Residue replacements in a minibinder against a DUF523 protein

The target was a bacterial DUF523 domain-containing protein.

Target sequence: MQALGAEGRALAFCPEVAGGLPTPRPPAERQGERVVTESGLDVTAEFDRGAALALALCQQQDIRFALLKEGSPSCGSGRIYNGRFEGVSLAGEGKTTALLRRHGIAVFSEDQLPELASALALAACGSV

Starting binder sequence: SELDELAEDFRYLSDNADDPDSFQGILIEKGSSAILRRLRDRFRRVRESGGSAREAIELLRAQ

Backbone model:
Amino acid sequence: MQALGAEGRALAFCPEVAGGLPTPRPPAERQGERVVTESGLDVTAEFDRGAALALALCQQQDIRFALLKEGSPSCGSGRIYNGRFEGVSLAGEGKTTALLRRHGIAVFSEDQLPELASALALAACGSV
Amino acid sequence: SELDELAEDFRYLSDNADDPDSFQGILIEKGSSAILRRLRDRFRRVRESGGSAREAIELLRAQ
């Protein structure tokens, strides 16, 4: 049996914090290629920097999978808010998700944990 | 189910832009589905004790 202890590494990450957004931070939503706060501040550069840092970490640590928060303008994997700050989401992906997927990293949300489990199982089988 | 519990606990621990220790994601090197049971066990323990995202992150590091 595989050990009940550590079996690969898992690292927590927040691209919005890594990209230089403060804590607490105002709500932000994606508007096309831009990310804007509720007050109208353009925070695209911070979001893009956070995405780049997430990718760099994945490449440095040989990380192939990510569980990212659904609906986030950085991390949404199937949906994001519509950019009008009205609580309405649409099909789309966050800035970090898009970058990681372009580089071959498999991204799943908390709504897709069975799919993540299957992908991990296939990878373990292949890497024996 | 264990995966439903993990999803609920992830939403709870990751849903706070006001928390300086908050996270939006877990980056996973590789492994089997056992990593998800480990995540569920760690997150559930923190949540049941009234803990924070910081405590969940520390438990992941302790491996």

All the structures and binding effects described here were predicted by computation, and none was measured in a laboratory.

1. The first trial changed binder isoleucine 35 to alanine, removing a side chain that rested against target Ala10. Predicted affinity held about level, so the starting design remained the baseline, the best design so far. The alanine only grazed target Leu120, and the lost Ala10 contact appeared dispensable.

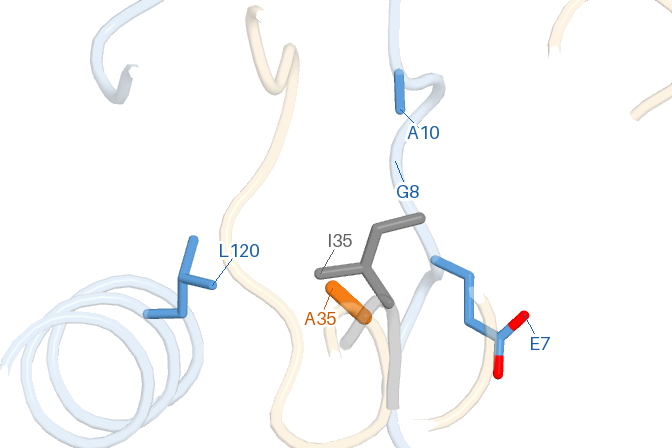
Isoleucine 35 to alanine, with the old side chain gray, the new one orange, and target Glu7, Gly8, Ala10 and Leu120 blue. Dashes in these pictures mark polar contacts in a single prediction; a bond that most other predictions lack is treated as absent in the text.

2. Next came alanine 17 to tyrosine, in a binder loop that touched target Arg25. Computed binding hardly moved, and the baseline stood. The tyrosine met the same arginine, suggesting that its ring found little extra to hold.

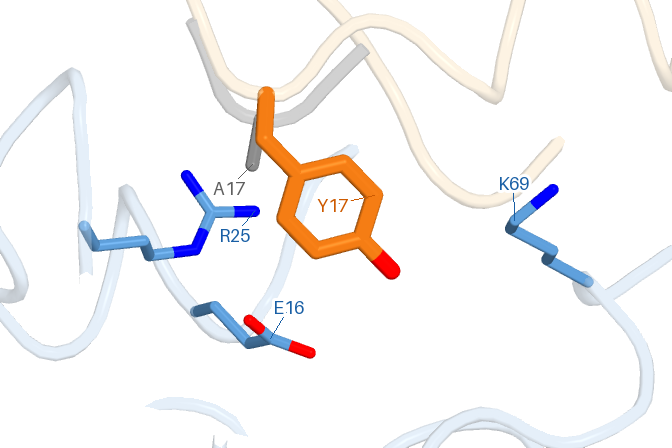
Alanine 17 to tyrosine, with target Glu16, Arg25 and Lys69.

3. In the binder's second helix, the replacement was alanine 34 to isoleucine. The alanine had only brushed target Glu7. The design ranked about level with the baseline and was set aside. Both the isoleucine and binder Ser32 now lay against Glu7, but these added contacts brought no evident benefit.

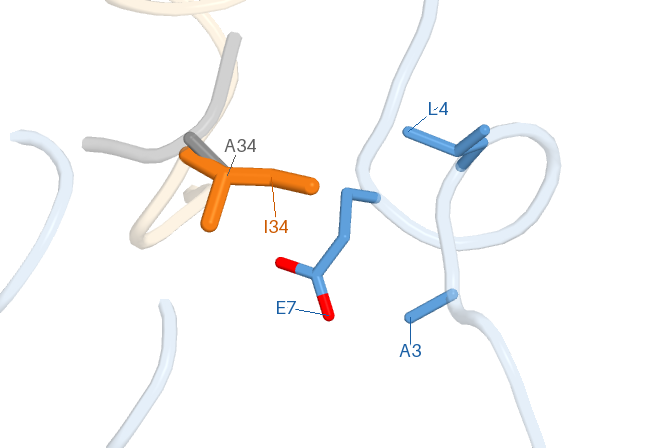
Alanine 34 to isoleucine, with target Ala3, Leu4 and Glu7.

4. This trial paired leucine 3 to tyrosine with glutamine 24 to proline. The leucine touched target Leu113 and Pro114. The glutamine, in the binder's strand, made backbone hydrogen bonds with target Phe13 and Lys69, bonded to Glu16 and Ser72, and lay against Cys14 and Cys75. Predicted affinity fell, and the pair was dropped. The tyrosine added target Ala117, while the proline kept only Cys14. Proline lacks both a backbone amide hydrogen and a polar side chain, making the lost bonds a plausible cause, although the trial did not separate the replacements.

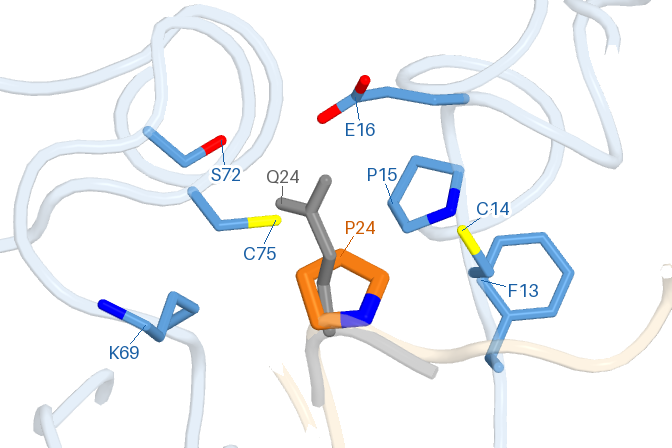
Glutamine 24 to proline, with target Phe13, Cys14, Glu16, Lys69, Ser72 and Cys75.

5. The same binder position, with its network of hydrogen bonds, was then changed alone: glutamine 24 to asparagine. There was no clear predicted gain or loss, and glutamine stayed. The shorter amide lost its bond to target Ser72 but kept those to Phe13, Lys69 and Glu16. Preserving the backbone pairing and some polar contact was apparently enough.

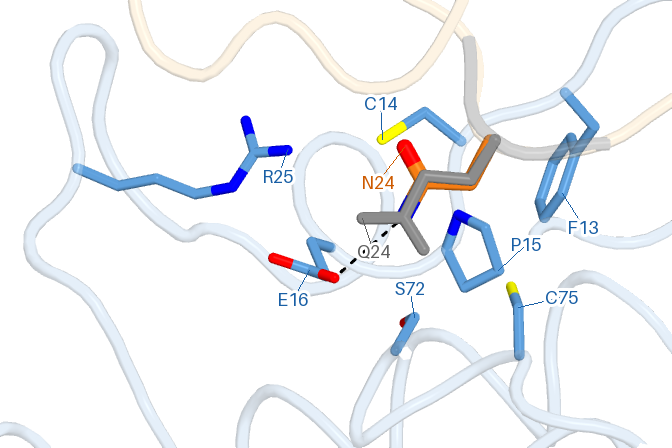
Glutamine 24 to asparagine, with target Phe13, Cys14, Glu16, Ser72 and Cys75.

6. Leucine 3 to lysine came together with proline 20 to leucine. Binder Leu3 sat against target Leu113 and Pro114, and binder Pro20 against target Thr23. Computed binding went down sharply, and neither replacement was kept. The binder could not be placed reliably, so there were no new contacts to interpret. A charge beside a nonpolar patch, a more flexible loop, or both might have been responsible.

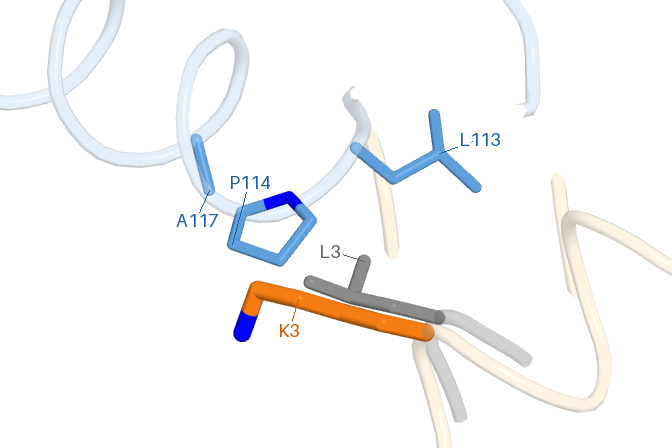
Leucine 3 to lysine, with target Leu113, Pro114 and Ala117.

7. The next pair was serine 14 to leucine and glutamine 24 to leucine. The serine just reached target Lys69, while the glutamine bonded to target Phe13, Glu16, Lys69 and Ser72. The result was a large predicted loss, leaving the baseline in place. Binder Leu14 met target Glu110, and binder Leu24 lay on target Ala12 with none of the former hydrogen bonds. Losing that polar anchor may have unsettled the strand, though either replacement could have contributed.

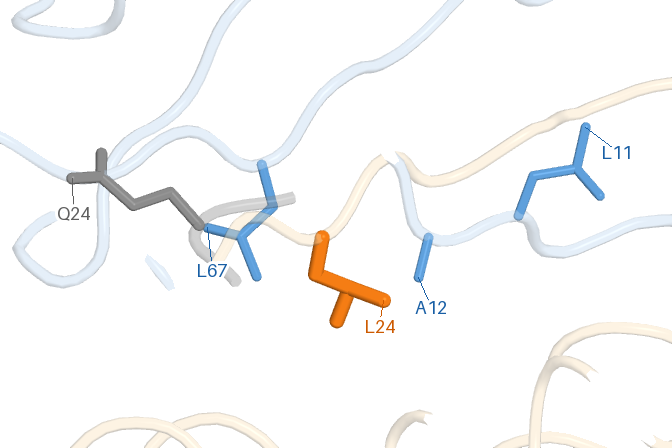
Glutamine 24 to leucine, with the old binder overlaid on the new pose beside target Leu11, Ala12 and Leu67.

8. Leucine 13 to phenylalanine was combined with glutamate 29 to arginine. The leucine had no lasting target contact, and the glutamate held target Arg9 through a salt bridge and a backbone hydrogen bond. Predicted affinity rose, and both replacements entered the baseline. The phenylalanine also stayed off the target, and the arginine kept only the backbone bond. Elsewhere, binder Asp15 formed a salt bridge with target Arg25 while approaching the like-charged Glu16. These contacts did not readily explain the gain or show which replacement produced it.

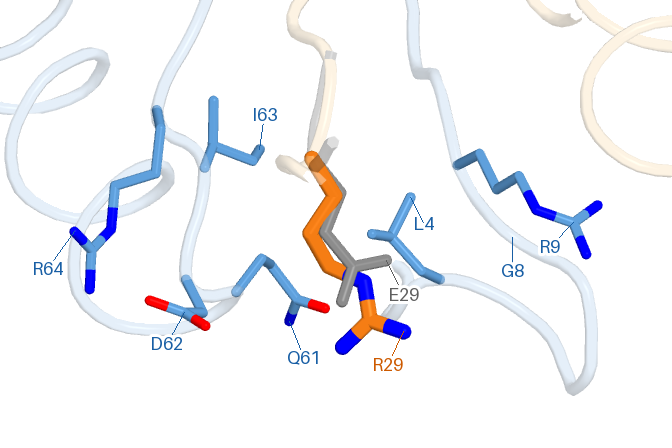
Glutamate 29 to arginine, with target Leu4, Arg9, Gln61, Asp62 and Ile63.

9. This trial changed alanine 7 to asparagine and proline 20 to glutamine, at positions touching target Glu110 and Thr23, respectively. The design ranked far lower and was discarded. The asparagine added a hydrogen bond to the backbone of Glu110, but the glutamine scarcely reached Thr23, and binder Asp15 lost its salt bridge. As in trial 6, removing the proline may have loosened the loop, although a second replacement again clouded the reading.

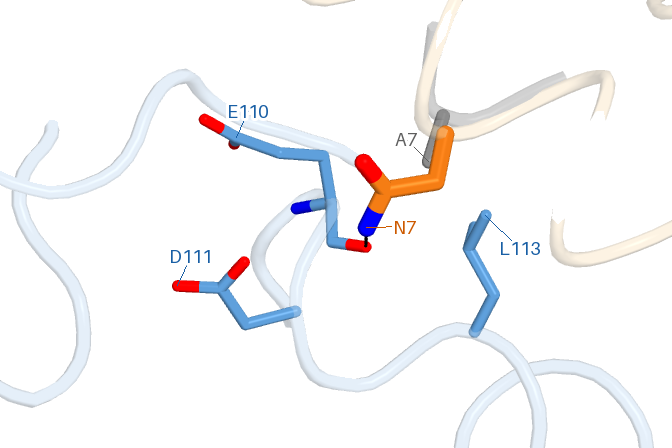
Alanine 7 to asparagine, with target Glu110, Asp111 and Leu113.

10. Leucine 36 to alanine shortened a binder side chain nestled among target Leu116, Ala117 and Leu120. This was predicted to diminish binding, so leucine was retained. The alanine made no persistent contact with the target, probably because a methyl group was too short to cover that hydrophobic helix face.

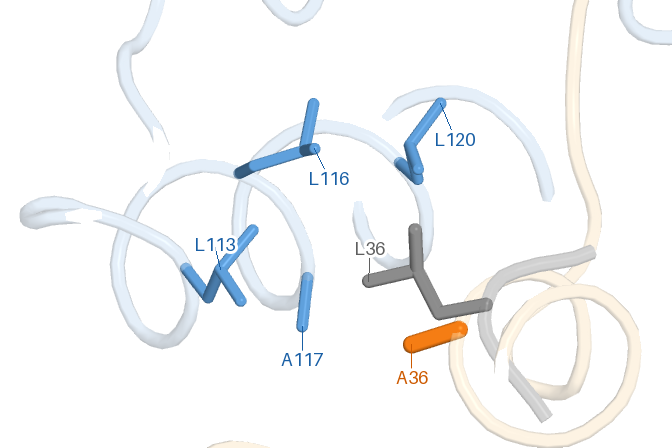
Leucine 36 to alanine, with target Leu113, Leu116, Ala117 and Leu120.

11. Back in the binder's strand, glycine 25 to alanine altered a residue whose backbone bonded to target Phe13. Computed binding went up, and the alanine joined the baseline. The bond survived, and the new methyl group rested on Phe13. Binder Ile26 also settled against target Leu67, and binder Leu60 against target Leu11. The likely benefit was a snugger nonpolar fit, perhaps helped by a less flexible strand.

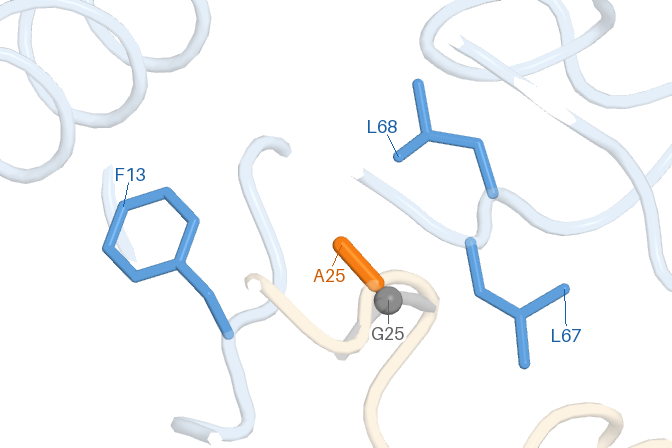
Glycine 25 to alanine, with target Phe13, Leu67 and Leu68.

12. Arginine 42 to phenylalanine involved a position in the binder's second helix with no stable target contact. Predicted affinity fell, and the arginine stayed. The phenylalanine did not engage the target either, so the contacts offered no explanation.

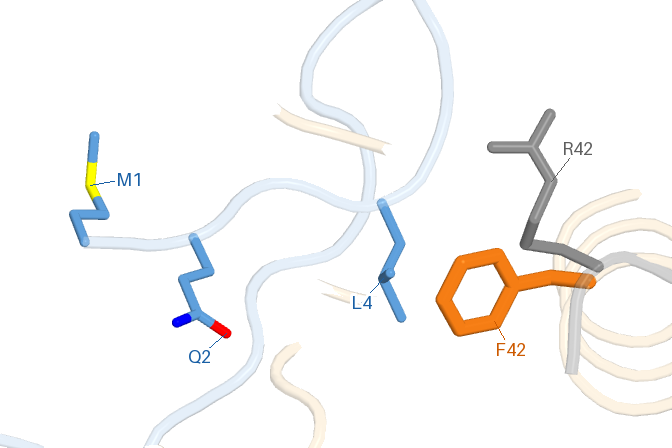
Arginine 42 to phenylalanine, with target Met1, Gln2 and Leu4.

13. Arginine 11 to proline was tried with leucine 60 to isoleucine. The arginine lay against target Glu110 and formed a salt bridge with Asp111, while the leucine touched target Ala10 and Leu11. A steep predicted loss followed, and the baseline was unchanged. Neither new residue held on to the target, and the binder shifted, with its first helix losing contacts at target Glu110, Leu113 and Pro114. Proline may have distorted that helix, but the isoleucine's share remained unknown.

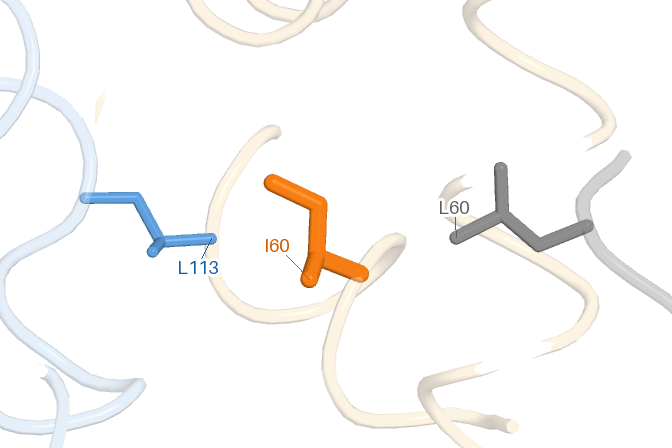
Leucine 60 to isoleucine, with the old binder overlaid on the new pose beside target Leu113.

14. Leucine 3 to tyrosine returned, this time with serine 33 to proline. The leucine touched target Leu113 and Pro114, and the serine touched target Ala117. The pair was predicted to boost binding and was carried forward. The tyrosine kept the leucine's partners and added Ala117, while the proline spread across target Ala117, Leu120 and Ala121. Together they probably buried more of this nonpolar helix. Neither could be credited alone, but tyrosine's presence here pointed further toward binder Pro24 as the problem in trial 4.

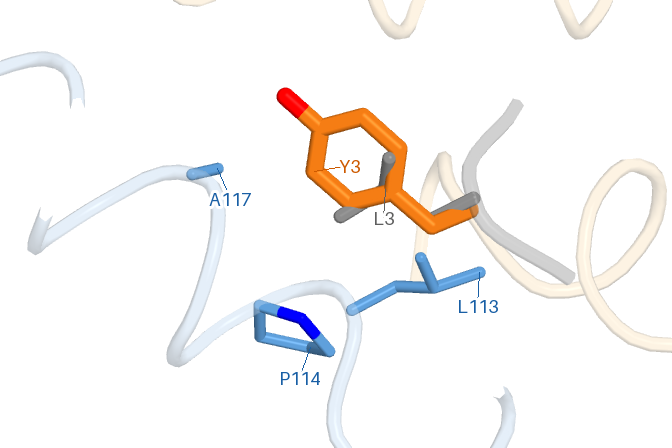
Leucine 3 to tyrosine, with target Leu113, Pro114 and Ala117.

15. Leucine 27 to proline changed a binder strand residue that sat among target Phe13, Leu57, Cys58 and Ile63 and bonded to the backbone of Leu11. The design ranked lower and was not adopted. Proline kept the backbone bond and touched Leu11 and Ile63, but no longer reached the rest. Its compact ring presumably left the hydrophobic pocket underfilled.

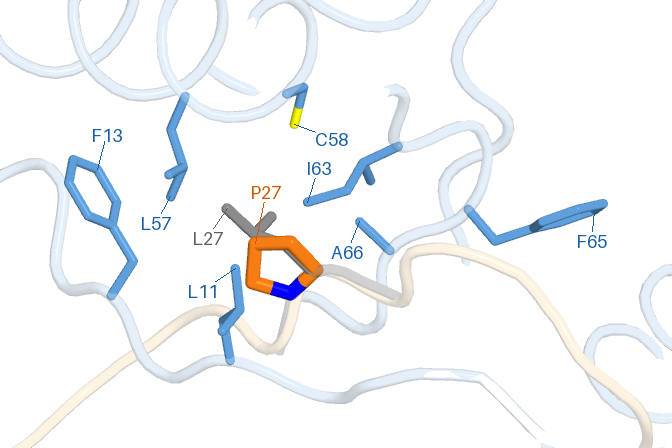
Leucine 27 to proline, with target Leu11, Phe13, Leu57, Cys58 and Ile63.

16. Isoleucine 28 to leucine was paired with arginine 61 to proline. The isoleucine rested on target Phe65 and made backbone bonds with Arg64 and Phe65, while the arginine skimmed target Gly5, Ala6 and Leu11. Computed binding went down, and the baseline held. The leucine kept the isoleucine's contacts and added target Ala10 and Leu116, and the proline lightly met target Gly8, Arg9 and Ala10. The contacts gave no clear cause. Leucine's weaker preference for strands or proline's backbone constraint might have mattered.

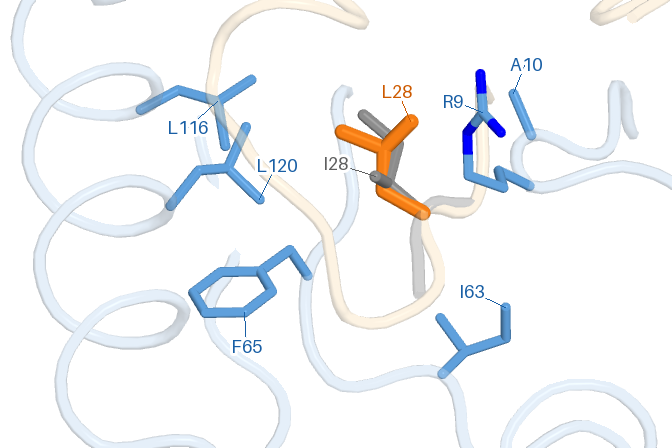
Isoleucine 28 to leucine, with target Ala10, Phe65, Leu116 and Leu120.

17. Phenylalanine 10 to tyrosine came with glutamine 63 to glutamate. The phenylalanine lay among target Leu67, Leu68, Lys69 and Glu110, and the glutamine touched target Gly5. Predicted affinity fell, so both were left out. The tyrosine bonded to the backbone of Leu67 but lost Leu68, and the glutamate came away from the target. Burying a hydroxyl may have cost more than its bond returned, though the new charge at the binder's end could also have played a part.

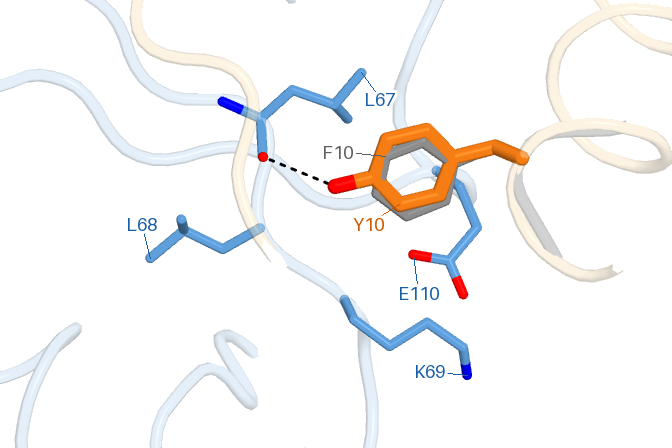
Phenylalanine 10 to tyrosine, with target Leu67, Leu68, Lys69 and Glu110.

18. Aspartate 15 to tyrosine was combined with leucine 27 to phenylalanine. The aspartate formed a salt bridge with target Arg25 near Glu16, and the leucine filled the pocket by target Phe13 and Ile63. The pair was predicted to diminish binding greatly and was rejected. The tyrosine found no steady partner. The phenylalanine kept the pocket contacts and also reached target Ala66, Leu68 and Leu100, but the binder shifted and lost salt bridges to target Glu7 and Glu110. An oversized ring, the missing aspartate, or both could have displaced it.

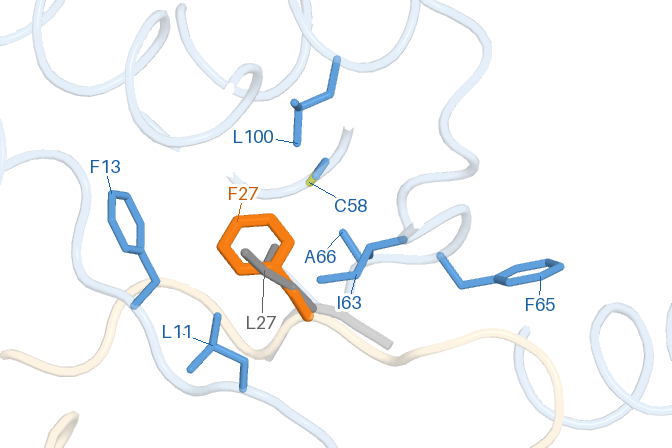
Leucine 27 to phenylalanine, with target Leu11, Phe13, Cys58, Ile63, Ala66 and Leu100.

The best design overall was the baseline from trial 14, which ranked far higher than the start and had a confidently predicted interface. It carried leucine 3 to tyrosine, leucine 13 to phenylalanine, glycine 25 to alanine, glutamate 29 to arginine and serine 33 to proline.

Final binder sequence: SEYDELAEDFRYFSDNADDPDSFQAILIRKGSPAILRRLRDRFRRVRESGGSAREAIELLRAQ

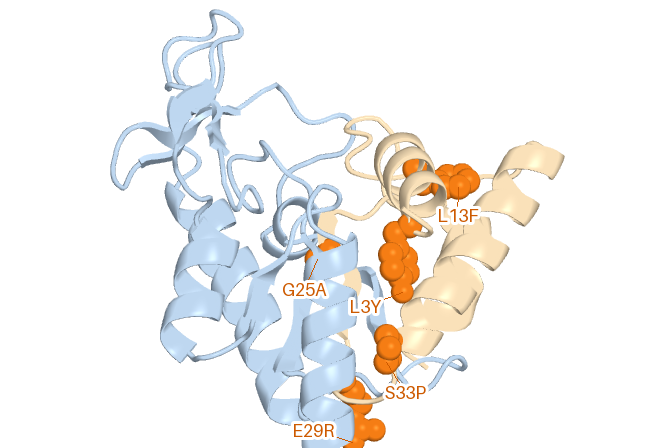
The whole final complex, with the target pale blue, the binder pale orange, and side chains that differ from the start as orange spheres.

The predictions favored a binder whose strand, residues 24 to 28, bonded to the target's backbone around Leu11 and Phe13 and from Arg64 to Lys69. Along it, they favored glutamine or asparagine at 24, alanine over glycine at 25, a pocket-filling leucine at 27, and the isoleucines retained at 26 and 28. They also favored covering the target's nonpolar helix from Leu113 to Ala121, where binder Leu36 mattered on its own and Tyr3 and Pro33 helped as a pair. Binder Phe10, Pro20 and Leu60 and the salt bridges of Arg11 and Asp15 supported the modelled interface, although these positions were changed only alongside others.

The predictions argued against shortening binder Leu27 or Leu36, placing proline in the strand and, for unclear reasons, putting phenylalanine at 42. Less directly, they argued against leucine at 24, a bulky ring at 27, lysine at 3 and proline at 11. Extra contacts alone did not reliably raise predicted affinity, and the gains that could be interpreted came from modest additions of nonpolar surface that left the strand's backbone pairing intact.